The target is a DRBM domain-containing protein from the fungus Suillus, and the sequence here may be just one domain of it. The binder is a nanobody. Nobody has measured binding for these designs, so every structure and outcome below is a computed prediction.

Target sequence: MSGDNHPRMRLNNEFQRIYGSSAPNHVRWEVYSEGPPNASTWHATIFVDDQNYSYASAPTRGAARDAAAQQACERLRRDGSTGSN

Starting nanobody: QVQLQESGGGLVMTGGSLRLSCAVSGRTLTTRIMAWFRQAPGKEREFVSGMLLFIGITYSADSVKDRFTISRDKTKNTVYLQMNSLKPEDTAVYYCAASTKITSLRDVKVEDFDYWGQGTQVTVSS

The predicted pose of the binder on its target:
């Protein structure tokens, strides 16, 4: 649980490890809000090679992005397979 | 060096199902993608379905995406192709392939794959 305060940095590091300098060509964010300015809900989705990889919503843009990044990190840990022999 | 061996092919009726297996052995640390290709007589080898191993994303060709599913059992070093709702046009030799080079399954070509199995025949009868 400790260390989760920077999930976007962790995710960026993982994509750089996997894709190197081509990571921006594979990863796309979609972030938007809805509702009145004082009661907005922010939605963040991460796409990898045009597939929905993770999604979260939150009251602020930053929180939504952090939550989506955290979910993406968890999916990489669950589904990914680096260093296995 | 990676070695691949397909199994599970055979004769099946239209509408039936088969599960192909690809046993993977050797040095697998650098393998980025596993994929299935198929080749019907007189046709070019074509991509069927693939998996990016590092992130767990899969892709399938449009002609099979609703019927075929690629999957993996990490503990058995085996990749599978579940084929449902089979049609006569699915008749082909199916090949398992591995790539250590590419990082995307969009627009893959036969040349992108370093290692190939010997193939397993799938025949779908009407």
């Amino acid at each position: 649980m400790s260390g989760d305060n920077h999930p976007r940095m962790r995710l960026n590091n993982e994509f750089q490890r996997i894709y190197g300098s081509s990571a921006p060509n594979h990863v796309r964010w979609e972030v938007y809000s809805e509702g009145p300015p004082n009661a907005s809900t922010w939605h963040a989705t991460i796409f990898v090679d045009d597939q929905n990889y993770s999604y979260a919503s939150a009251p602020t843009r930053g929180a939504a992005r952090d939550a989506a990044a955290q979910q993406a990190c968890e999916r990489l840990r669950r589904d990914g397979s680096t260093g296995s022999n | 060096q990676v070695q691949l061996q397909e199994s599970g092919g055979g004769l099946v009726m239209t509408g039936g199902s088969l599960r192909l297996s690809c046993a993977v052995s050797g040095r697998t640390l650098t393998t980025r993608i596993m994929a299935w290709f198929r080749q019907a007589p007189g046709k070019e080898r074509e991509f069927v379905s693939g998996m990016l191993l590092f992130i767990g994303i899969t892709y399938s060709a449009d002609s099979v995406k609703d019927r075929f599913t690629i999957s993996r059992d990490k503990t058995k070093n085996t990749v599978y192709l579940q084929m449902n709702s089979l049609k006569p046009e699915d008749t082909a030799v199916y090949y398992c392939a591995a790539s250590t080079k590419i990082t995307s399954l969009r627009d893959v070509k036969v040349e992108d794959f370093d290692y190939w199995g010997q193939g397993t025949q799938v025949t779908v009868s009407s």

Residues are numbered sequentially along each chain, not by an antibody scheme. The site on the target spans helix residues F15, I18, Y19, N25, H26, R75, L76 and D79, strand residues V48, Q51 and Y53, and loop residues D49, D50, G80 and S81. Every swap is in the nanobody, and each mutant is made from, and compared with, the best design so far, called the incumbent.

## Mutant 1: T28F+S104E

T28F+S104E would impair recognition of the target. True? True, recognition is predicted to suffer. In CDR1, T28 only grazes the target's S84 and N85, while S104 in CDR3 brushes its H26 and D49. The mutant adds an aromatic ring and a long acidic side chain at these margins and has no reliable pose, so neither swap can be singled out. The starting design stays.

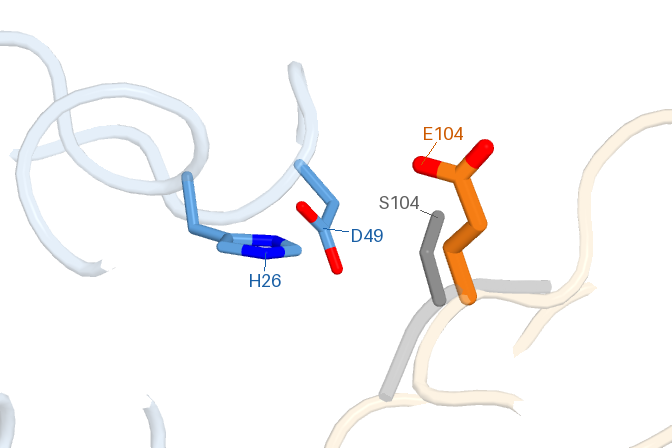
S104E, with the old side chain in gray, the new one in orange, and the target's H26 and D49 in blue. In every panel, a dashed line is a polar contact in that particular model; only those that persist from model to model count as bonds in the text.

## Mutant 2: I55V

Following I55V, how does the binder compare with the incumbent? It is predicted to bind better. I55 in CDR2 rests against the target's Y53 and L76, with a backbone hydrogen bond to Y53. Valine keeps all this and also meets I18 and Y19, suggesting that the shorter side chain seats better in this hydrophobic patch. Some contacts fade elsewhere, including the bond from the binder's R32 to the target's I18 backbone, but I55V is carried forward.

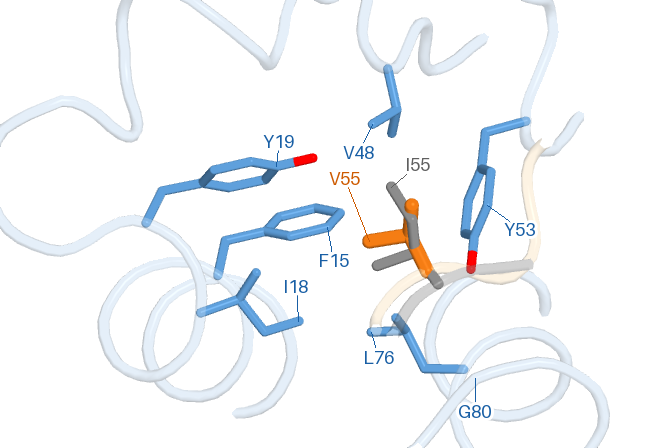
I55V among the target's F15, I18, Y19, V48, Y53, L76 and G80.

## Mutant 3: I57V+R106D

How does I57V+R106D fare against the incumbent? Far worse, by prediction. I57 in CDR2 lies against the target's V48, Q51 and Y53, and R106 in CDR3 forms a salt bridge with its D50. Valine offers less packing surface, and aspartate would face an acid with another acid. Either could explain why no dependable pose emerges.

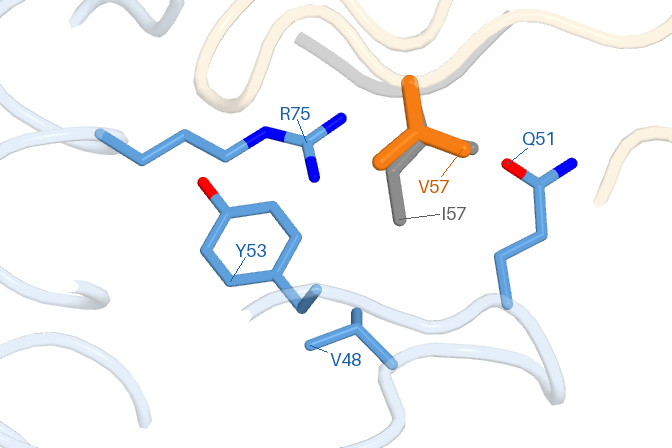
I57V laid onto the earlier design's pose, beside the target's V48, Q51, Y53 and R75.

## Mutant 4: T28D+G56R

Is it true that T28D+G56R would impair recognition? Yes, modelled recognition declines. T28 hardly reaches the target's N85, and G56 in CDR2 skims its R75, D79 and G80. Arginine may be too bulky where glycine sat, or may be repelled by R75. With two swaps and no trustworthy pose, that remains a guess.

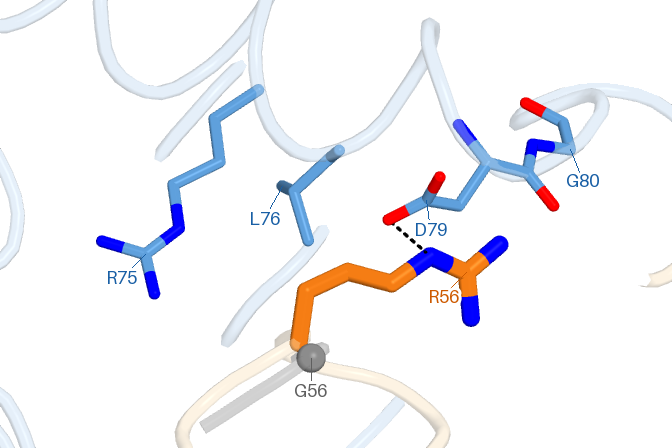
G56R near the target's R75, L76, D79 and G80.

## Mutant 5: F54D+T58S

After F54D+T58S, how does binding compare with the incumbent's? It is expected to improve. In CDR2, D54 keeps the phenylalanine's contact with the target's I18 and its backbone pairing with S81, then adds a further hydrogen bond to S81. S58 preserves the threonine's backbone bond to the target's Q51. Elsewhere, the binder's R32 regains its bond to the I18 backbone, and its Y59 again leans on the target's D49. A small polar residue may suit the S81 loop, though the swaps share the credit. Both are kept.

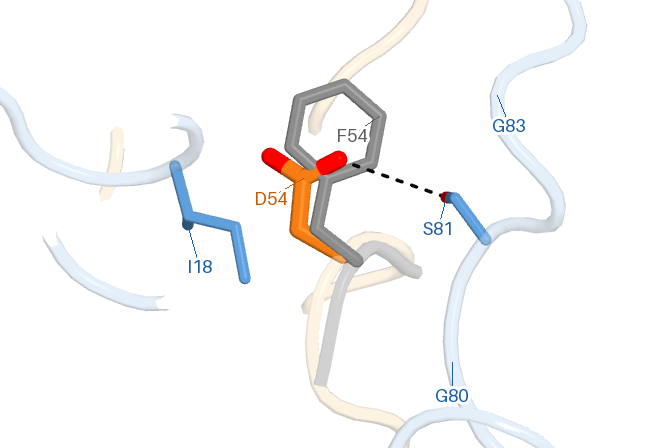
F54D beside the target's I18, G80, S81 and G83.

## Mutant 6: L52N+S104D

How does L52N+S104D fare against the target, relative to the incumbent? It fares better in the prediction. Position 52 in CDR2 has little contact before or after, with asparagine just grazing the target's Y19. D104 now presses against the target's H26, which serine only brushed, but it also brings a negative charge close to D49. The H26 contact may outweigh that repulsion, or N52 may be responsible. The binder's L53 loses a hydrogen bond to the target's S81, and V55 loses touch with its V48, yet this mutant becomes the incumbent.

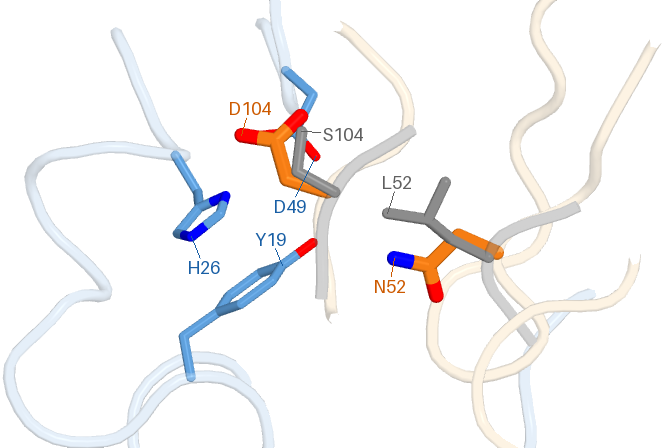
S104D and L52N with the target's Y19, H26 and D49.

## Mutant 7: L53Y+I57V

L53Y+I57V would weaken recognition. Is that so? It is, and the predicted loss is large. The binder's L53 in CDR2 pairs backbone to backbone with the target's S81, while I57 sits against its V48, D49 and Y53. The mutant cannot be placed with confidence. I57V has now appeared in two steep declines, which casts suspicion on it without clearing the bulky tyrosine.

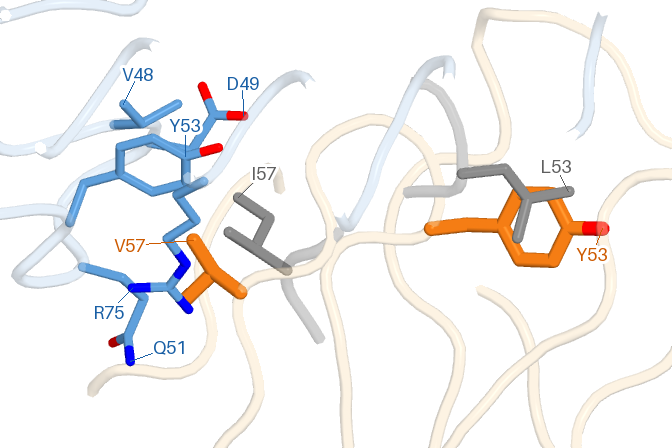
I57V and L53Y, with the target's V48, D49, Q51, Y53 and R75.

## Mutant 8: S58T+T103D

With S58T+T103D, how does the binder measure up to the incumbent? Its computed binding is much worse, with no reliable pose. S58 bonds through its backbone to the target's Q51, and T103 in CDR3 rests on the target's Y19. Threonine at 58 made the same bond in earlier designs, so the likelier cause is T103D, which would put a charge against an aromatic ring.

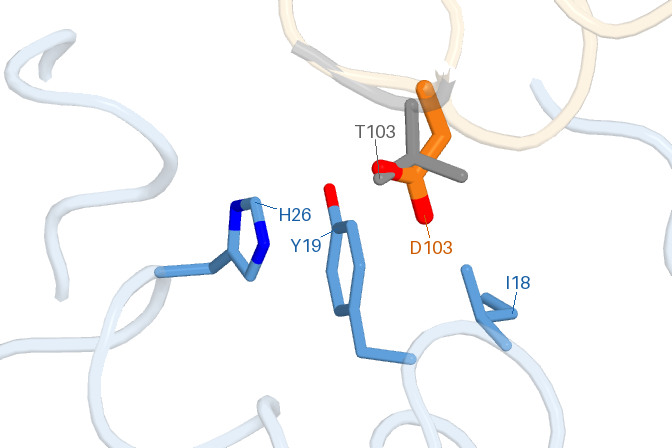
T103D laid onto the earlier design's pose, near the target's I18, Y19 and H26.

## Mutant 9: I57T

Briefly, how does I57T do against the incumbent? It is predicted to do far worse. Isoleucine covers the target's V48, D49 and Y53, whereas the threonine mutant finds no convincing pose. This swap stands alone, so the loss belongs to position 57. Threonine is branched like isoleucine but smaller and polar, which suggests that this surface needs fuller hydrophobic cover.

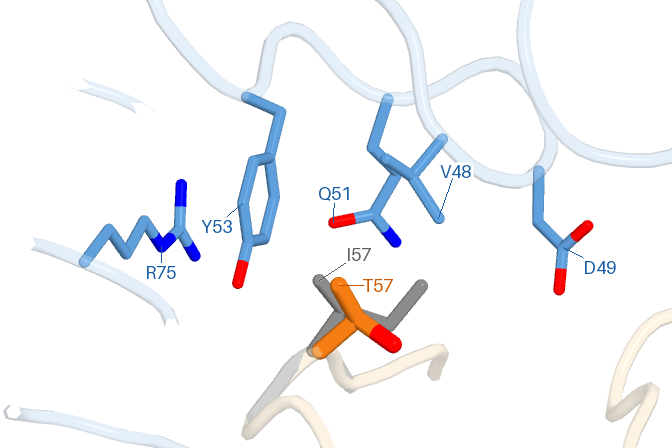
I57T laid onto the earlier design's pose, beside the target's V48, D49, Q51, Y53 and R75.

## Mutant 10: I57L+R106S

Would I57L+R106S impair recognition of the target? Yes, severely, according to the prediction, and the pose becomes uncertain. Leucine matches isoleucine in size but branches differently, so it may fit the target's V48 and Y53 less well. Serine cannot replace the salt bridges that R106 now makes with the target's D49 and D50. Either loss might be enough.

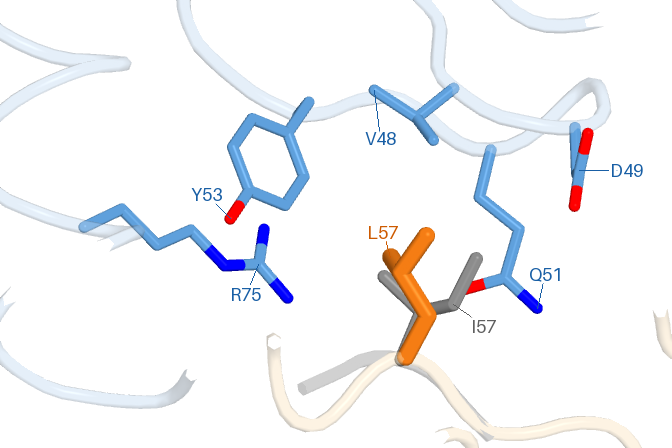
I57L laid onto the earlier design's pose, next to the target's V48, D49, Q51, Y53 and R75.

## Mutant 11: V55I+D104G

Following V55I+D104G, where does the binder stand against the incumbent? It is modelled to bind much worse. I55 keeps the backbone bond to the target's Y53 and contact with I18, Y53 and L76, but trades Y19 for V48. G104 gives up the target's H26 and only grazes D49, and the binder's R106 stops packing against D49. Removing the like charge does not rescue this mutant. The result agrees with the earlier preference for valine at 55, though the lost H26 contact may matter too.

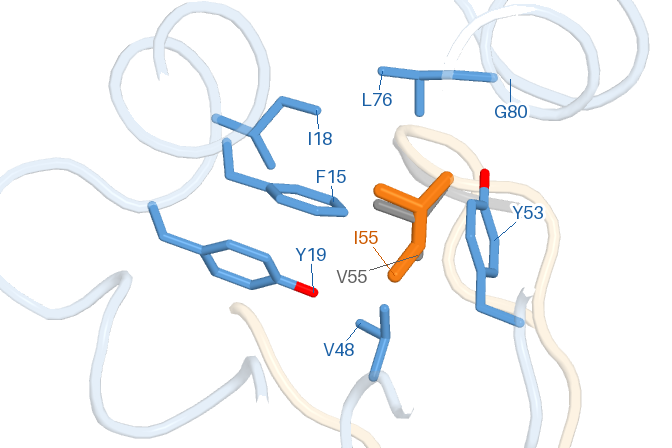
V55I among the target's F15, I18, Y19, V48, Y53, L76 and G80.

## Mutant 12: L29N+Y59L

How would you sum up L29N+Y59L against the incumbent? It is predicted to fare better. Position 29 in CDR1 has no lasting target contact with either side chain. Y59 in CDR2 lies against the target's D49 and Q51 and bonds to the D49 backbone, while leucine merely brushes Q51. Contact is lost, so the contacts do not explain the gain. Both swaps are carried forward.

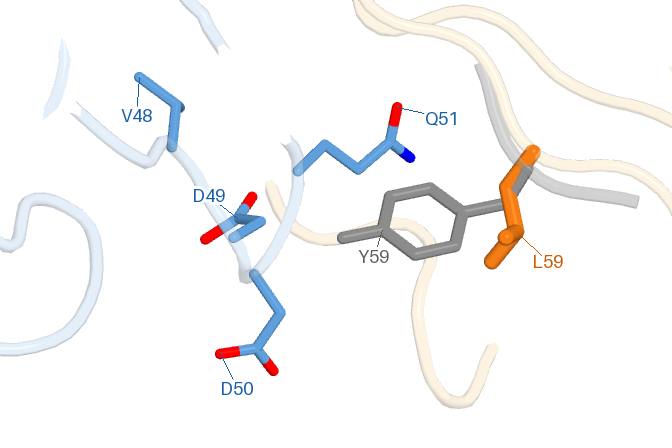
Y59L near the target's V48, D49, D50 and Q51.

## Mutant 13: V55P

V55P would impair recognition. True or not? True, computed recognition falls sharply. V55 nestles among the target's I18, Y19, Y53 and L76 and makes a backbone hydrogen bond to Y53. Proline has no amide hydrogen to donate and restricts the backbone, so it probably disrupts that bond or the shape of CDR2. No credible pose remains.

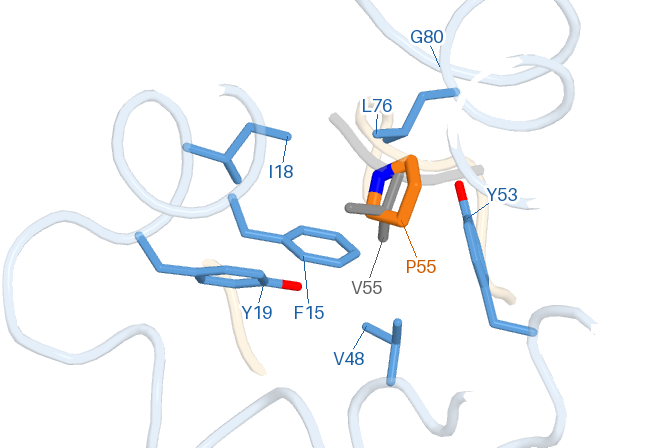
V55P laid onto the earlier design's pose, among the target's F15, I18, Y19, V48, Y53, L76 and G80.

## Mutant 14: R32Y+L59Y

Once R32Y+L59Y is in place, how does binding compare with the incumbent's? It is expected to be far weaker, and the pose is unresolved. R32 in CDR1 hydrogen-bonds to the target's I18 backbone, which a rigid tyrosine may be unable to reach in the same way. L59 only skims the target's Q51. Earlier designs held a pose with Y59, which points toward R32Y without isolating it.

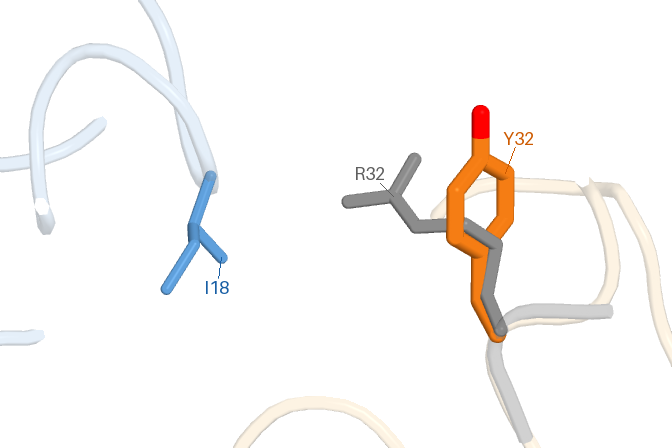
R32Y laid onto the earlier design's pose, near the target's I18.

## Mutant 15: L53E+S58Y

In short, how does L53E+S58Y fare beside the incumbent? Much worse, in the prediction. The binder's L53 by now only grazes the target's D79, G80 and S81, and S58 holds its backbone bond to the target's Q51. Glutamate might be repelled by D79, or tyrosine might crowd that bond. Without a dependable pose, the two cannot be told apart.

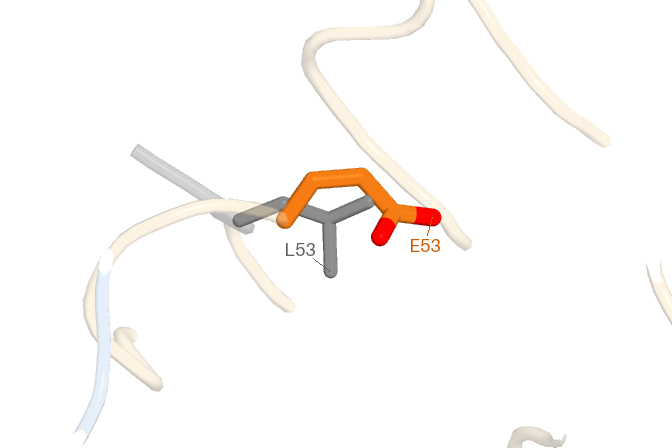
L53E laid onto the earlier design's pose, with no target residue close enough to be drawn.

## Mutant 16: D54N

Is it correct that D54N would impair recognition? Correct, recognition is predicted to decline. Asparagine keeps the contact with the target's I18 and the backbone pairing with S81, but the binder's R32 loses its bond to the I18 backbone. That bond also returned when D54 arrived, so the negative charge may help position R32.

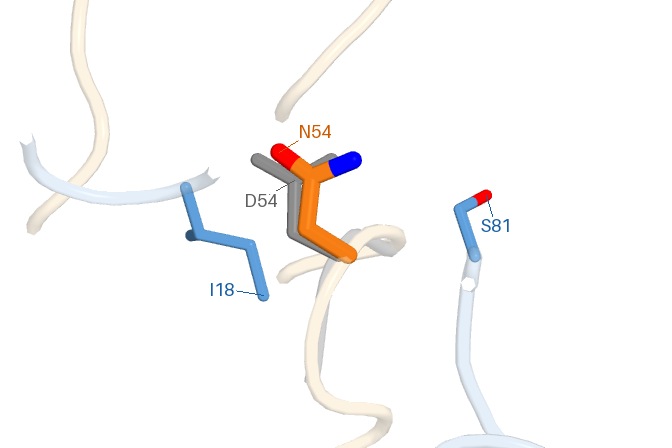
D54N beside the target's I18 and S81.

## Mutant 17: R32K+L59Y

Following R32K+L59Y, how does the binder compare with the incumbent? It is predicted to bind far worse. Lysine keeps the charge but loses arginine's bond to the target's I18 backbone, and Y59 only brushes the target's Q51, as leucine did. The binder's D54 also loses its pairing with the target's S81, although R106 gains a bond to the target's N25 backbone. Arginine's forked tip may matter beyond its charge, but both swaps at 32 came with L59Y, so this is unproven.

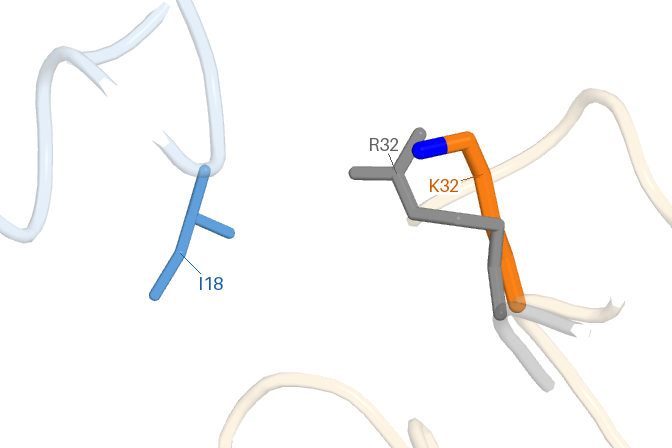
R32K near the target's I18.

## What this target wants

The best design overall is mutant 12, which carries L29N+L52N+F54D+I55V+T58S+Y59L+S104D. It is predicted to bind far better than the starting nanobody, with a confidently modelled interface.

Final nanobody: QVQLQESGGGLVMTGGSLRLSCAVSGRTNTTRIMAWFRQAPGKEREFVSGMNLDVGISLSADSVKDRFTISRDKTKNTVYLQMNSLKPEDTAVYYCAASTKITDLRDVKVEDFDYWGQGTQVTVSS

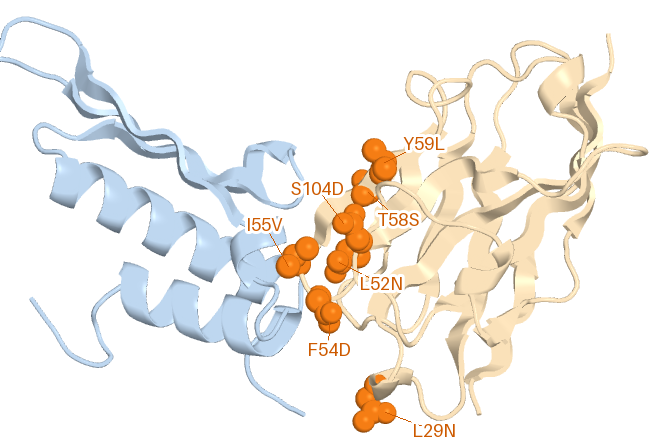
The final complex, with the target in pale blue, the binder in pale orange, and side chains that differ from the start as orange spheres.

The predictions favor an interface centered on CDR2, with the clearest evidence coming from single swaps. Position 55 prefers a compact valine against the target's I18, Y19, Y53 and L76. Position 57 prefers isoleucine over the target's V48 and Y53, and position 54 prefers aspartate to asparagine beside its I18 and S81. Backbone hydrogen bonds from the binder's D54, V55 and a small S58 reach the target's S81, Y53 and Q51, respectively.

Around this core, on less direct evidence, the predictions favor arginine at 32 for the target's I18 backbone, uncharged threonine at 103 on its Y19, aspartate at 104 against its H26, and arginine at 106 for its acidic D49 and D50. The binder's framework R72, never varied, bonds to the target's D79 backbone.

They disfavor proline at 55, threonine at 57 and asparagine at 54. Judging from paired swaps, it also seems best to avoid other replacements for I57, the loss of R32 or R106, an acid at 103, and bulky or charged substitutions at 53, 56 and 58.